# A nanobody against a bacterial tetratricopeptide repeat protein

The target, a tetratricopeptide repeat protein from bacteria: MIHADLLAALDAALAGDWDRAHAITQKDERDPLACWIHAVLHKIEGDVCNSRYWYARAGHDYDEYPDAREELAAIRARLAPTLPGMPD

The starting binder, a 120-residue nanobody: QVQLVESGGGMVQPGGSLRLSCAASGFTSSNGAMSWVRRAPGKGPEWVSTISSNGRTTDYADSVKGRFTISRDNAKNTLYLQMNSLKPEDTALYYCAKIGVISGGLEYYWGQGTQVTVSS

Backbone model:
């Protein structure tokens, strides 16, 4: 899955558009970053079993971050260091 | 008024070490992951490392794994990057970033950067 798709999923999730974010992550069930975002989406909705399944596929732990939105932000920073406001 | 100020950069020979600091002030809480991002001469930004708000989870770019260690002291509102076994390719301007979650998206806070130069 390309970075643009992953960023679109992250931005949708952060905006509260769960369905759009989930639809994007479902397109690639093997990309570790897509799996990681997918895992966080199920944690946000309270589906613990499904969330842990996707965390295992992503190689991350359910409890790595204390907050799901912080976790989404951390994933996004890893993908898009060319972010708004970065000094030249 | 929120502010991030990096320090600890300088010149060092290959194989040397440096410790970067980032002092955070003006934030209403210590919530938020923090990251180091670097920009080498003539290149785009490269993510280096991230640490979770509680300090328990760290992540590193493959290029620095095993050589760099990120940490934070939430009592002092300070982020650190210990850089060991430095190589010429680590030469860059190193930025501290804090990622705040706001309604409808993310808000990024950046320091001014601190220069690291690794050369013989």
């Amino acid at each position: 899955m390309i970075h643009a798709d992953l960023l679109a999923a992250l931005d949708a999730a952060l905006a509260g558009d769960w369905d759009r974010a989930h639809a994007i992550t479902q397109k690639d069930e093997r990309d570790p970053l897509a799996c990681w975002i997918h895992a966080v989406l199920h944690k946000i909705e309270g589906d613990v079993c499904n969330s842990r399944y996707w965390y295992a596929r992503a190689g991350h732990d359910y409890d790595e971050y204390p907050d799901a939105r912080e976790e989404l932000a951390a994933i996004r920073a890893r993908l898009a260091p060319t972010l708004p406001g970065m000094p030249d | 008024q929120v502010q991030l100020v990096e320090s600890g950069g300088g010149m060092v020979q290959p194989g040397g070490s440096l410790r970067l600091s980032c002092a955070a002030s003006g934030f209403t809480s210590s919530n938020g992951a923090m990251s180091w991002v670097r920009r080498a001469p003539g290149k785009g930004p490269e993510w280096v490392s991230t640490i979770s708000s509680n300090g328990r989870t760290t992540d590193y770019a493959d290029s620095v794994k095993g050589r760099f260690t990120i940490s934070r002291d939430n009592a002092k509102n300070t982020l650190y990057l210990q850089m060991n076994s430095l190589k010429p390719e680590d030469t860059a301007l190193y930025y501290c970033a804090k990622i705040g979650v706001i309604s409808g998206g993310l808000e990024y806070y950046w320091g001014q950067g601190t220069q690291v130069t690794v050369s013989s």

Residues are numbered sequentially along each chain, without an antibody numbering scheme. Every structure here is computed, and every effect on binding is a prediction from the modelled interface rather than a measurement.

The site centres on a target helix bearing R69, E70, A73, A74, R76, A77 and R78, with L14 on a neighbouring helix. A loop containing E64 and Y65 meets the binder's CDR2, while the target's tail, around M86, lies against the binder's framework. Each variant is made from, and compared with, the best design so far, called the working design.

## N54Y and L106I

Binder N54, in CDR2, rests on target P66, and L106, in CDR3, lies against target L14, A73 and R76. The N54Y and L106I substitutions reduce predicted affinity and are not kept.

Y54 only grazes target D63 and E64, while I106 touches R69 and A73. Binder S53 also loses its backbone hydrogen bond to target E70. The lost contacts may outweigh the new ones, though neither substitution can be singled out.

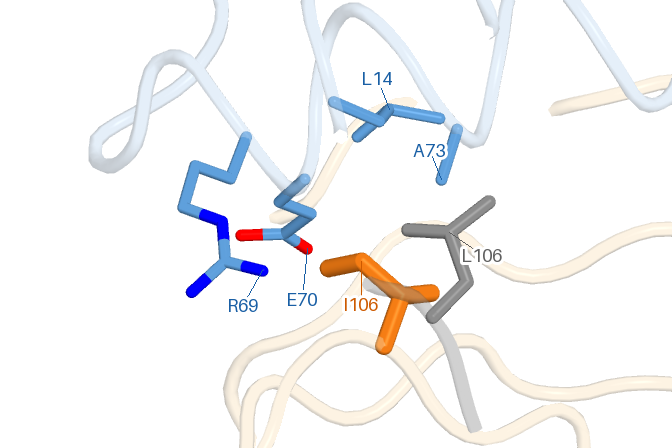
L106I near target L14, R69, E70 and A73, with the old binder laid onto the new pose (old side chain gray, new one orange, target residues blue). Dashes in these pictures mark polar contacts in a single prediction; some don't hold up in repeat predictions, and the text doesn't count them.

## S53R, T57R and I99T

In CDR2, S53 hydrogen-bonds to target E70, and T57 touches E64 and Y65 while bonding to the E64 backbone. In CDR3, I99 contacts target A73. With S53R, T57R and I99T, predicted binding goes down sharply, and the working design stands.

The variant cannot be placed reliably on the target. Despite the acidic partners, two long arginines may not fit where short hydroxyl side chains sat.

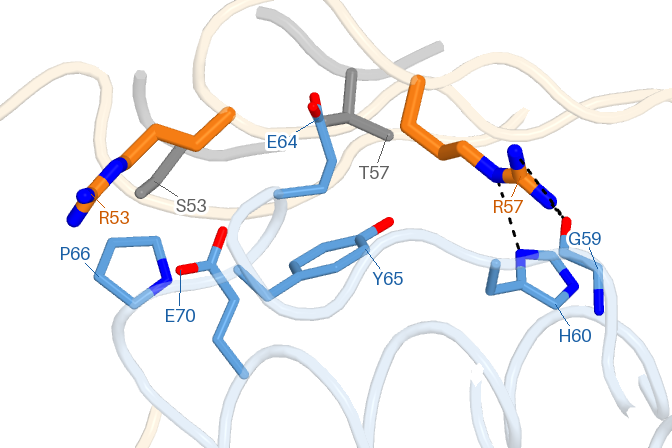
T57R and S53R, with target E64, Y65, P66 and E70.

## T50F and L106R

Binder T50, in CDR2, grazes target Y65 and A74, and L106 covers L14, A73 and R76. The modelled interface after T50F and L106R is plausibly much less stable, so both are dropped.

F50 reaches target A73, A74 and A77, but binder A33, S52 and N54 lose contacts. R106 keeps L14 while bringing its positive charge near target R69. Repulsion and displacement by the ring could both contribute.

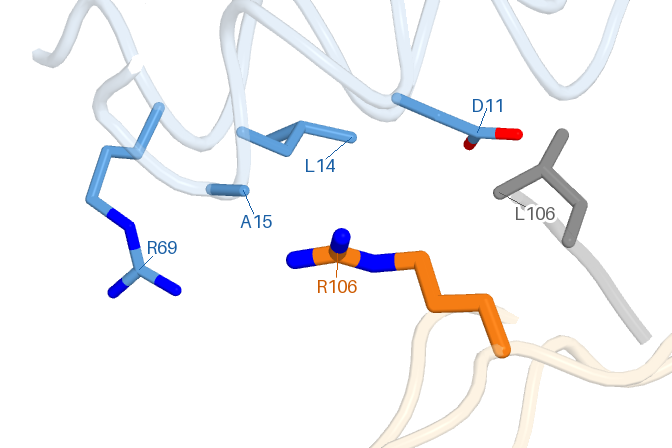
L106R near target D11, L14, A15 and R69, with the old binder laid onto the new pose.

## G100E, S103P and G104Y

In CDR3, G100 and S103 have no lasting target contact, and G104 brushes target L14, A15 and R69. When G100E, S103P and G104Y are introduced, predicted binding improves, and all three join the working design.

Y104 now lies against target A15, P103 grazes R69, and E100 has no steady partner. Replacing two glycines and adding a proline may stiffen the loop, lowering the cost of ordering it on binding, but the gain belongs to the set.

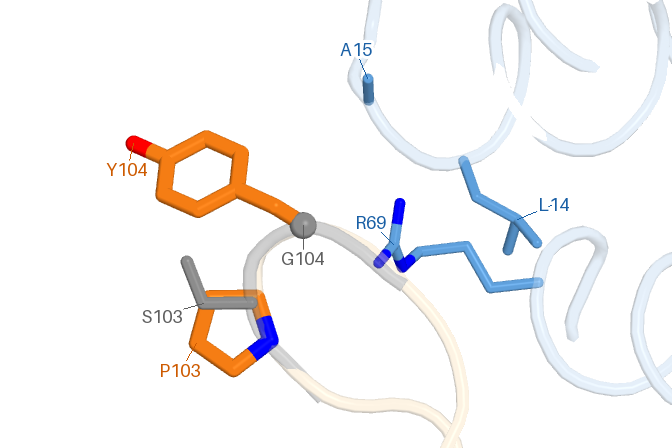
G104Y and S103P, with target L14, A15 and R69.

## D59A and V101Y

Binder D59, in CDR2, forms a salt bridge with target R78, and V101, in CDR3, leans on R69. The D59A and V101Y substitutions greatly reduce predicted affinity and are discarded.

A59 scarcely reaches R78. Y101 contacts target R69 and E70 and hydrogen-bonds to the E70 backbone. The lost charge pair is a likely cost, although the bulky tyrosine may add its own.

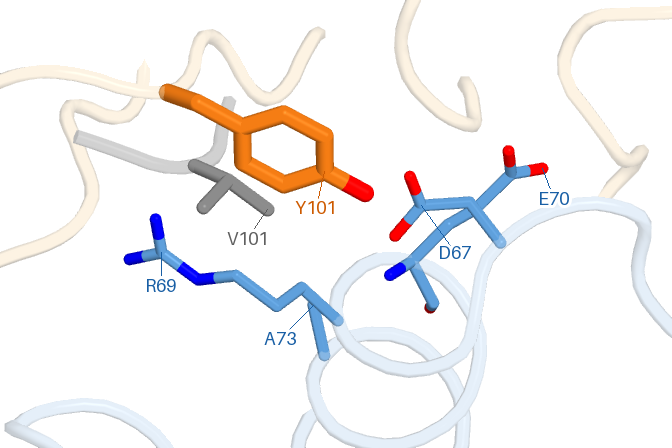
V101Y, with target D67, R69, E70 and A73.

## A33Y, I99M and I102D

Binder A33, in CDR1, touches target E70. In CDR3, I99 touches target A73 and I102 makes a backbone hydrogen bond to R69. With A33Y, I99M and I102D, predicted binding goes down, and none is retained.

Y33 spreads over target E70, A73 and A74, M99 meets E70 and A73, and D102 preserves the backbone bond. Y33 and M99 may compete for the same stretch of helix, but the contacts give no clear explanation.

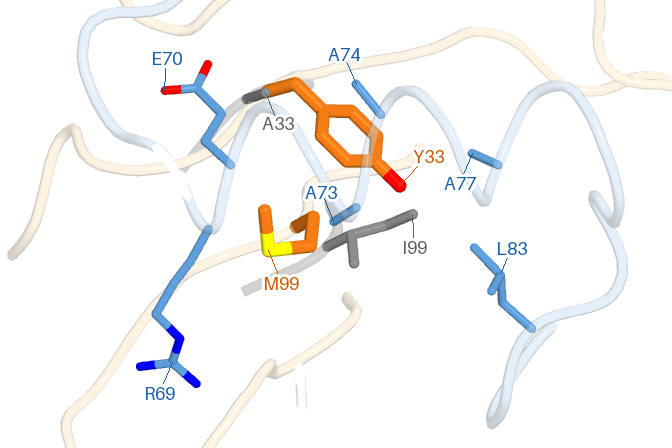
A33Y and I99M, with target E70, A73, A74 and A77.

## D59Y and I99W

Binder D59 pairs with target R78, and I99 sits on A73. After D59Y and I99W, the interface is predicted to be far less stable, and the working design is unchanged.

No dependable pose emerges. Tyrosine cannot supply the salt bridge, and either ring may be too large for its place.

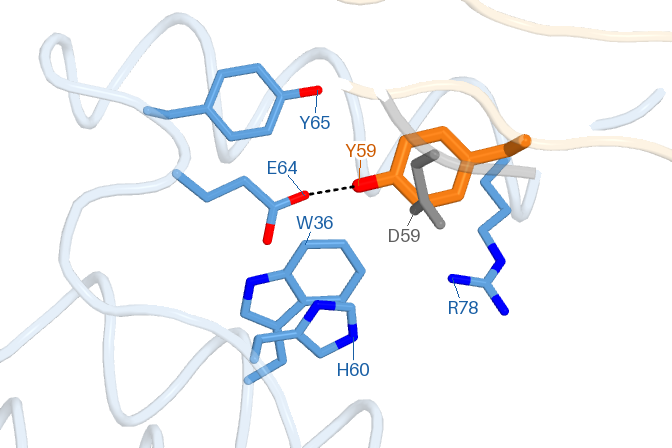
D59Y, with target W36, H60, E64, Y65 and R78.

## S52W and T57R

In CDR2, S52 touches target Y65, while T57 contacts E64 and Y65 and bonds to the E64 backbone. When S52W and T57R are introduced, predicted binding declines steeply, and both are set aside.

W52 still meets Y65, and R57 gains a salt bridge with E64, yet binder S53 loses its backbone bond to target E70. Bulk may push CDR2 out of position at a cost the new charge pair cannot repay.

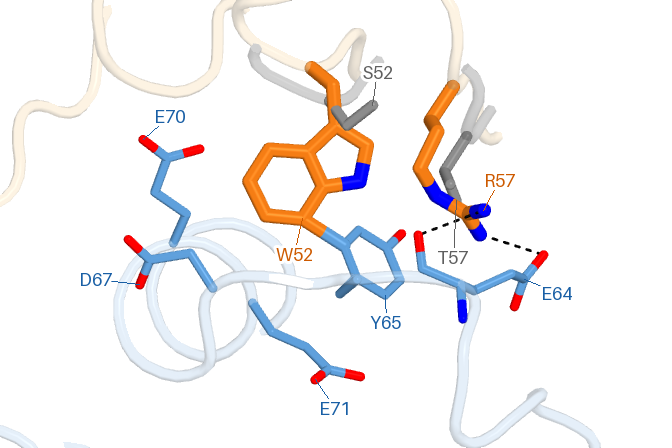
T57R and S52W, with target E64, Y65 and E70.

## S52F, N54L and G105W

Binder S52 rests on target Y65, N54 now only brushes P66, and G105, in CDR3, grazes L14 and R69. The S52F, N54L and G105W substitutions strongly reduce predicted affinity and are not adopted.

The pose is too uncertain to read contacts from. Large hydrophobic groups may obstruct the close approach that these small residues allow.

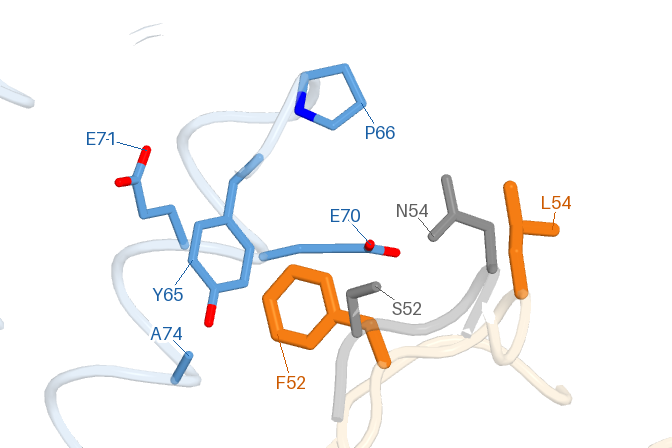
S52F and N54L, with target Y65, P66 and E70.

## S35K and T57L

Binder S35, in CDR1, just reaches target A77, and T57 holds the loop at E64 and Y65. With S35K and T57L, computed binding drops a long way, so neither is kept.

Again the binder has no reliable placement. Lysine may bury a charge against the nonpolar A77, and leucine may fit the loop less well than the shorter threonine.

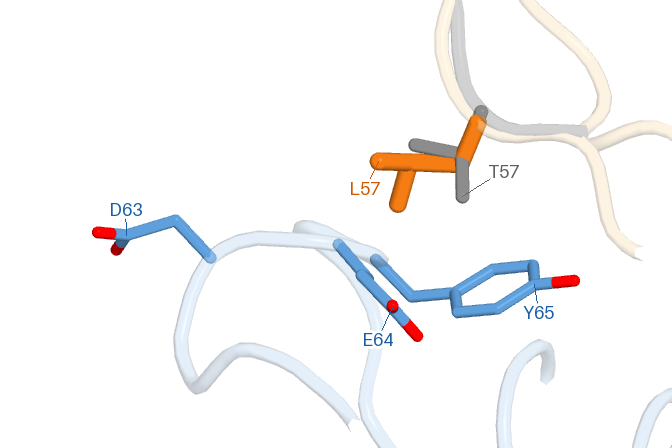
T57L near target D63, E64 and Y65, with the variant laid onto the earlier design's pose.

## T57L and I102D

Binder T57 hydrogen-bonds to the backbone of target E64, and I102 bonds through its own backbone to R69. The modelled interface after T57L and I102D is plausibly far less stable, and the pair is dropped.

No trustworthy pose is found. Both T57L variants fare badly, which casts suspicion on leucine, although I102D has also appeared in a weaker variant.

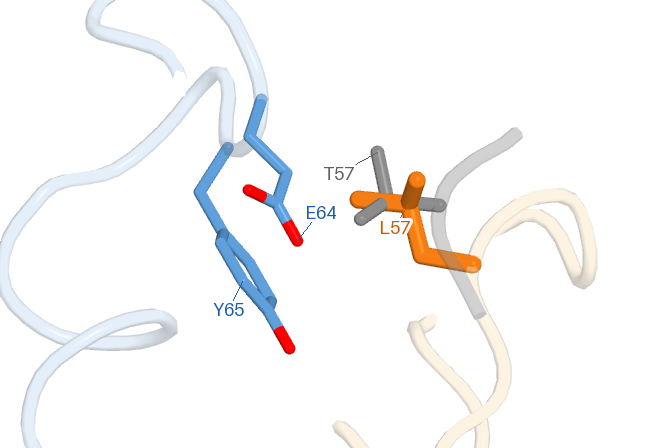
T57L, with target E64 and Y65.

## S30G and A33L

In CDR1, S30 has no steady partner and A33 touches target E70. When S30G and A33L are introduced, predicted binding improves, and both enter the working design.

G30 stays free of steady contact, while L33 extends over target E70, A73 and A74. Alanines leave a low, nonpolar patch on a helix, and leucine probably covers it well. A contribution from G30 to the loop's shape cannot be excluded.

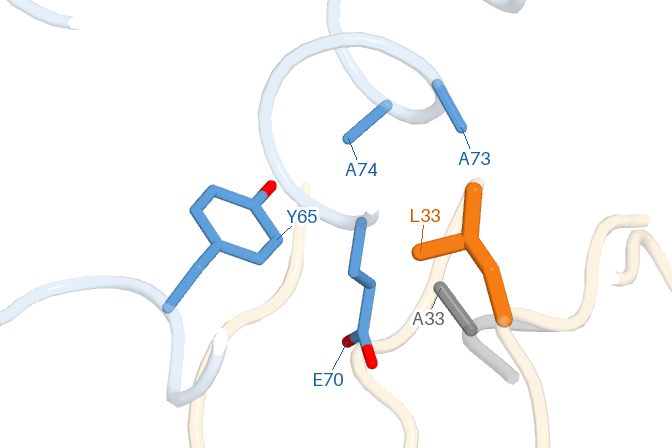
A33L, with target Y65, E70, A73 and A74.

## D59E and P103I

Binder D59 bridges to target R78, and P103 lightly touches R69. The D59E and P103I substitutions are about neutral for predicted affinity, so the working design stays.

E59 keeps the salt bridge and hydrogen-bonds to target Y65, but approaches the like-charged E64. I103 makes a backbone bond to R69. The added bonds and the repulsion may roughly cancel.

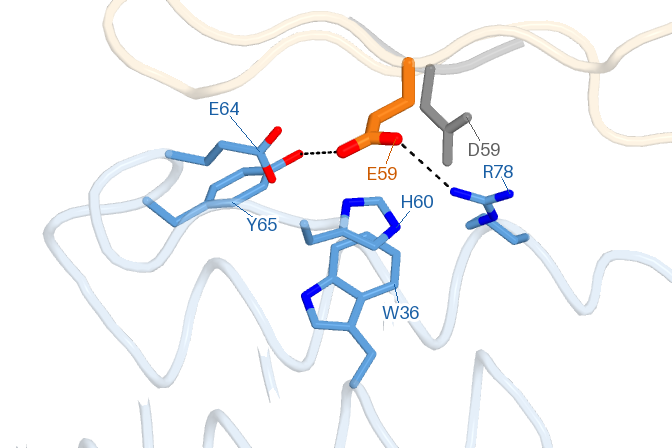
D59E, with target W36, H60, E64, Y65 and R78.

## T57V and L106I

Binder T57 bonds to the target's E64 backbone and touches Y65, while L106 now contacts L14 and A73. With T57V and L106I, predicted binding stays about level, and neither is carried forward.

V57 lies against E64 and Y65 without the hydrogen bond. I106 meets target L14 and R76, and binder G105 gains a backbone bond with L14. Valine is shaped like threonine, so shape may matter more than the hydroxyl at 57, though the new bond could mask a loss.

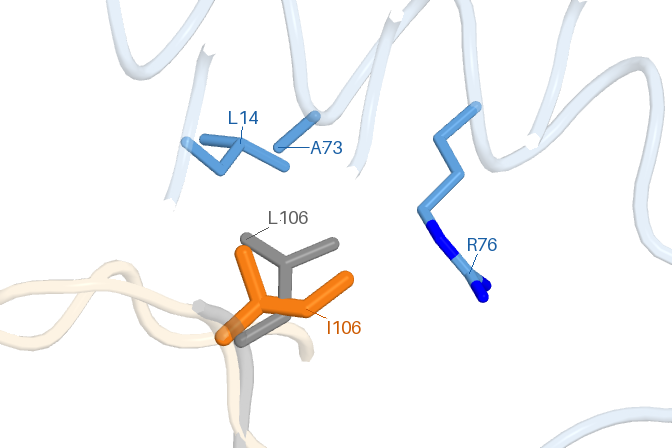
L106I, with target L14, A73 and R76.

## L33I and E100P

Binder L33 covers target E70, A73 and A74, and E100 has no lasting contact. After L33I and E100P, the modelled interface is plausibly as stable as before, and the working design is retained.

I33 touches the same residues, and P100 remains without a partner. Either aliphatic isomer seems to suit position 33, and the charge at 100 appears dispensable.

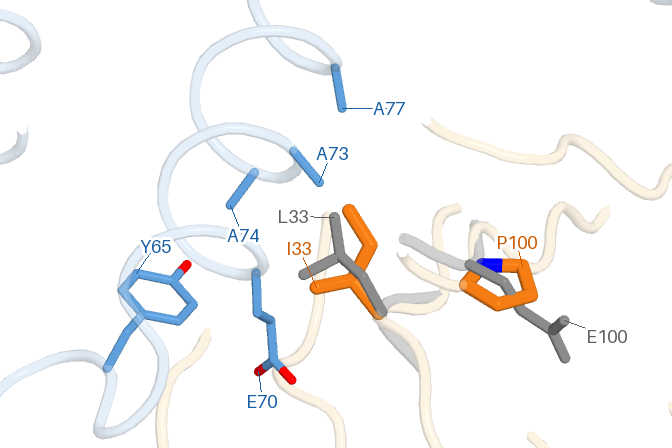
L33I and E100P, with target E70, A73 and A74.

## S52V, D59H and G105F

Binder S52 contacts target Y65, D59 pairs with R78, and G105 skims L14 and R69. When S52V, D59H and G105F are introduced, predicted binding declines, and all three are left out.

V52 touches target Y65 and E70, and F105 makes little contact despite its size. H59 meets W36 and hydrogen-bonds to Y65, but the salt bridge is gone. Its loss is a reasonable suspect, since every variant lacking an acid at 59 fares worse.

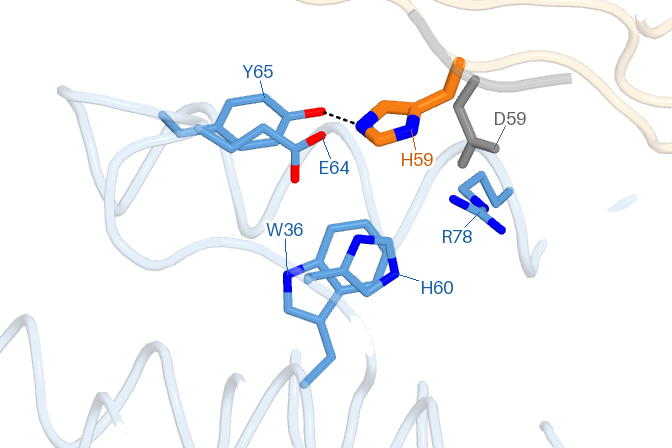
D59H, with target W36, H60, E64, Y65 and R78.

## L106F and Y108I

In CDR3, L106 touches target L14 and A73, and Y108 lies on the tail at L83 and P84. The L106F and Y108I substitutions leave predicted affinity about the same and are not kept.

F106 adds target L72 and R76, I108 preserves the tail contacts, and binder Y95 bonds to the backbone of target P87. The contacts do not explain why this broader interface brings no gain.

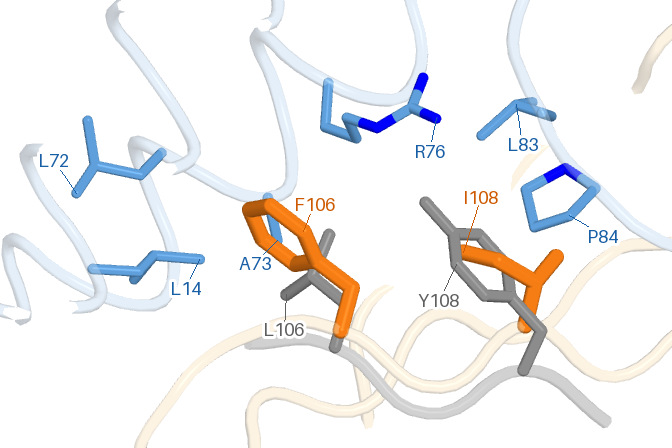
L106F and Y108I, with target L14, L72, A73, R76, L83 and P84.

## S35T and Y108F

Binder S35 grazes target A77, and Y108 rests on L83 and P84. With S35T and Y108F, predicted binding goes up, and both pass into the working design.

T35 now sits against A77, as does binder I99, and F108 keeps the tail contacts. Binder L106 regains target R76, while L33 loses A73. Threonine's extra methyl group may fill a small gap, and phenylalanine may better suit the nonpolar tail, but their shares cannot be separated.

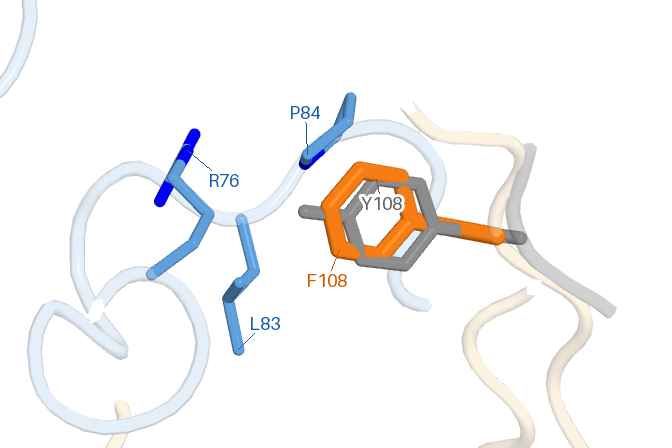
Y108F, with target R76, L83 and P84.

## The resulting design

The best design overall carries S30G, A33L, S35T, G100E, S103P, G104Y and Y108F. It is predicted to bind far better than the start, and its interface is modelled with confidence.

Its sequence: QVQLVESGGGMVQPGGSLRLSCAASGFTSGNGLMTWVRRAPGKGPEWVSTISSNGRTTDYADSVKGRFTISRDNAKNTLYLQMNSLKPEDTALYYCAKIEVIPYGLEFYWGQGTQVTVSS

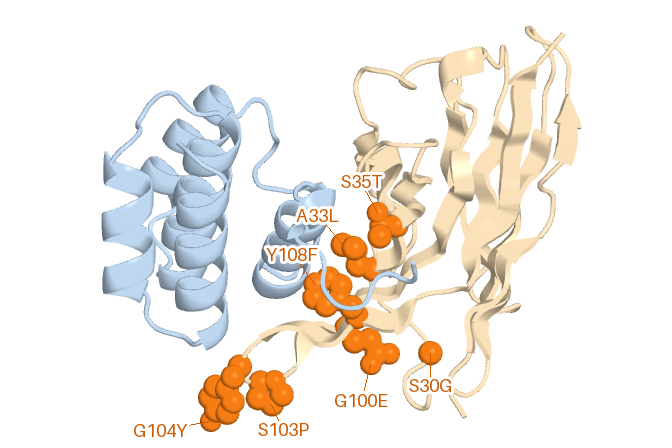
The whole final complex, with the target pale blue, the binder pale orange and the side chains that differ from the start as orange spheres.

## What the target wants from a binder

Over the target's A73, A74 and A77, the predictions favor moderately sized, branched binder side chains: leucine or isoleucine at 33, threonine at 35 and isoleucine at 99. They favor a hydrophobic residue at 106 against target L14, and phenylalanine at 108 against L83 and P84. The binder's framework residues V37, R39, P45, Y95 and W110 surround target M86, and W47 covers A77 and R78, though none of these is varied.

The favored polar contacts are an acid at binder 59 for target R78, serine at 53 for E70, and CDR3 backbone bonds to R69, perhaps helped by a stiffer loop. Beside target E64 and Y65, compact residues do best: serine at 52 and threonine or valine at 57.

Because every variant combines substitutions, these preferences are inferences. On that footing, the predictions argue against bulky side chains in CDR2, removal of the acid at 59, and positive charge at binder 35 or 106.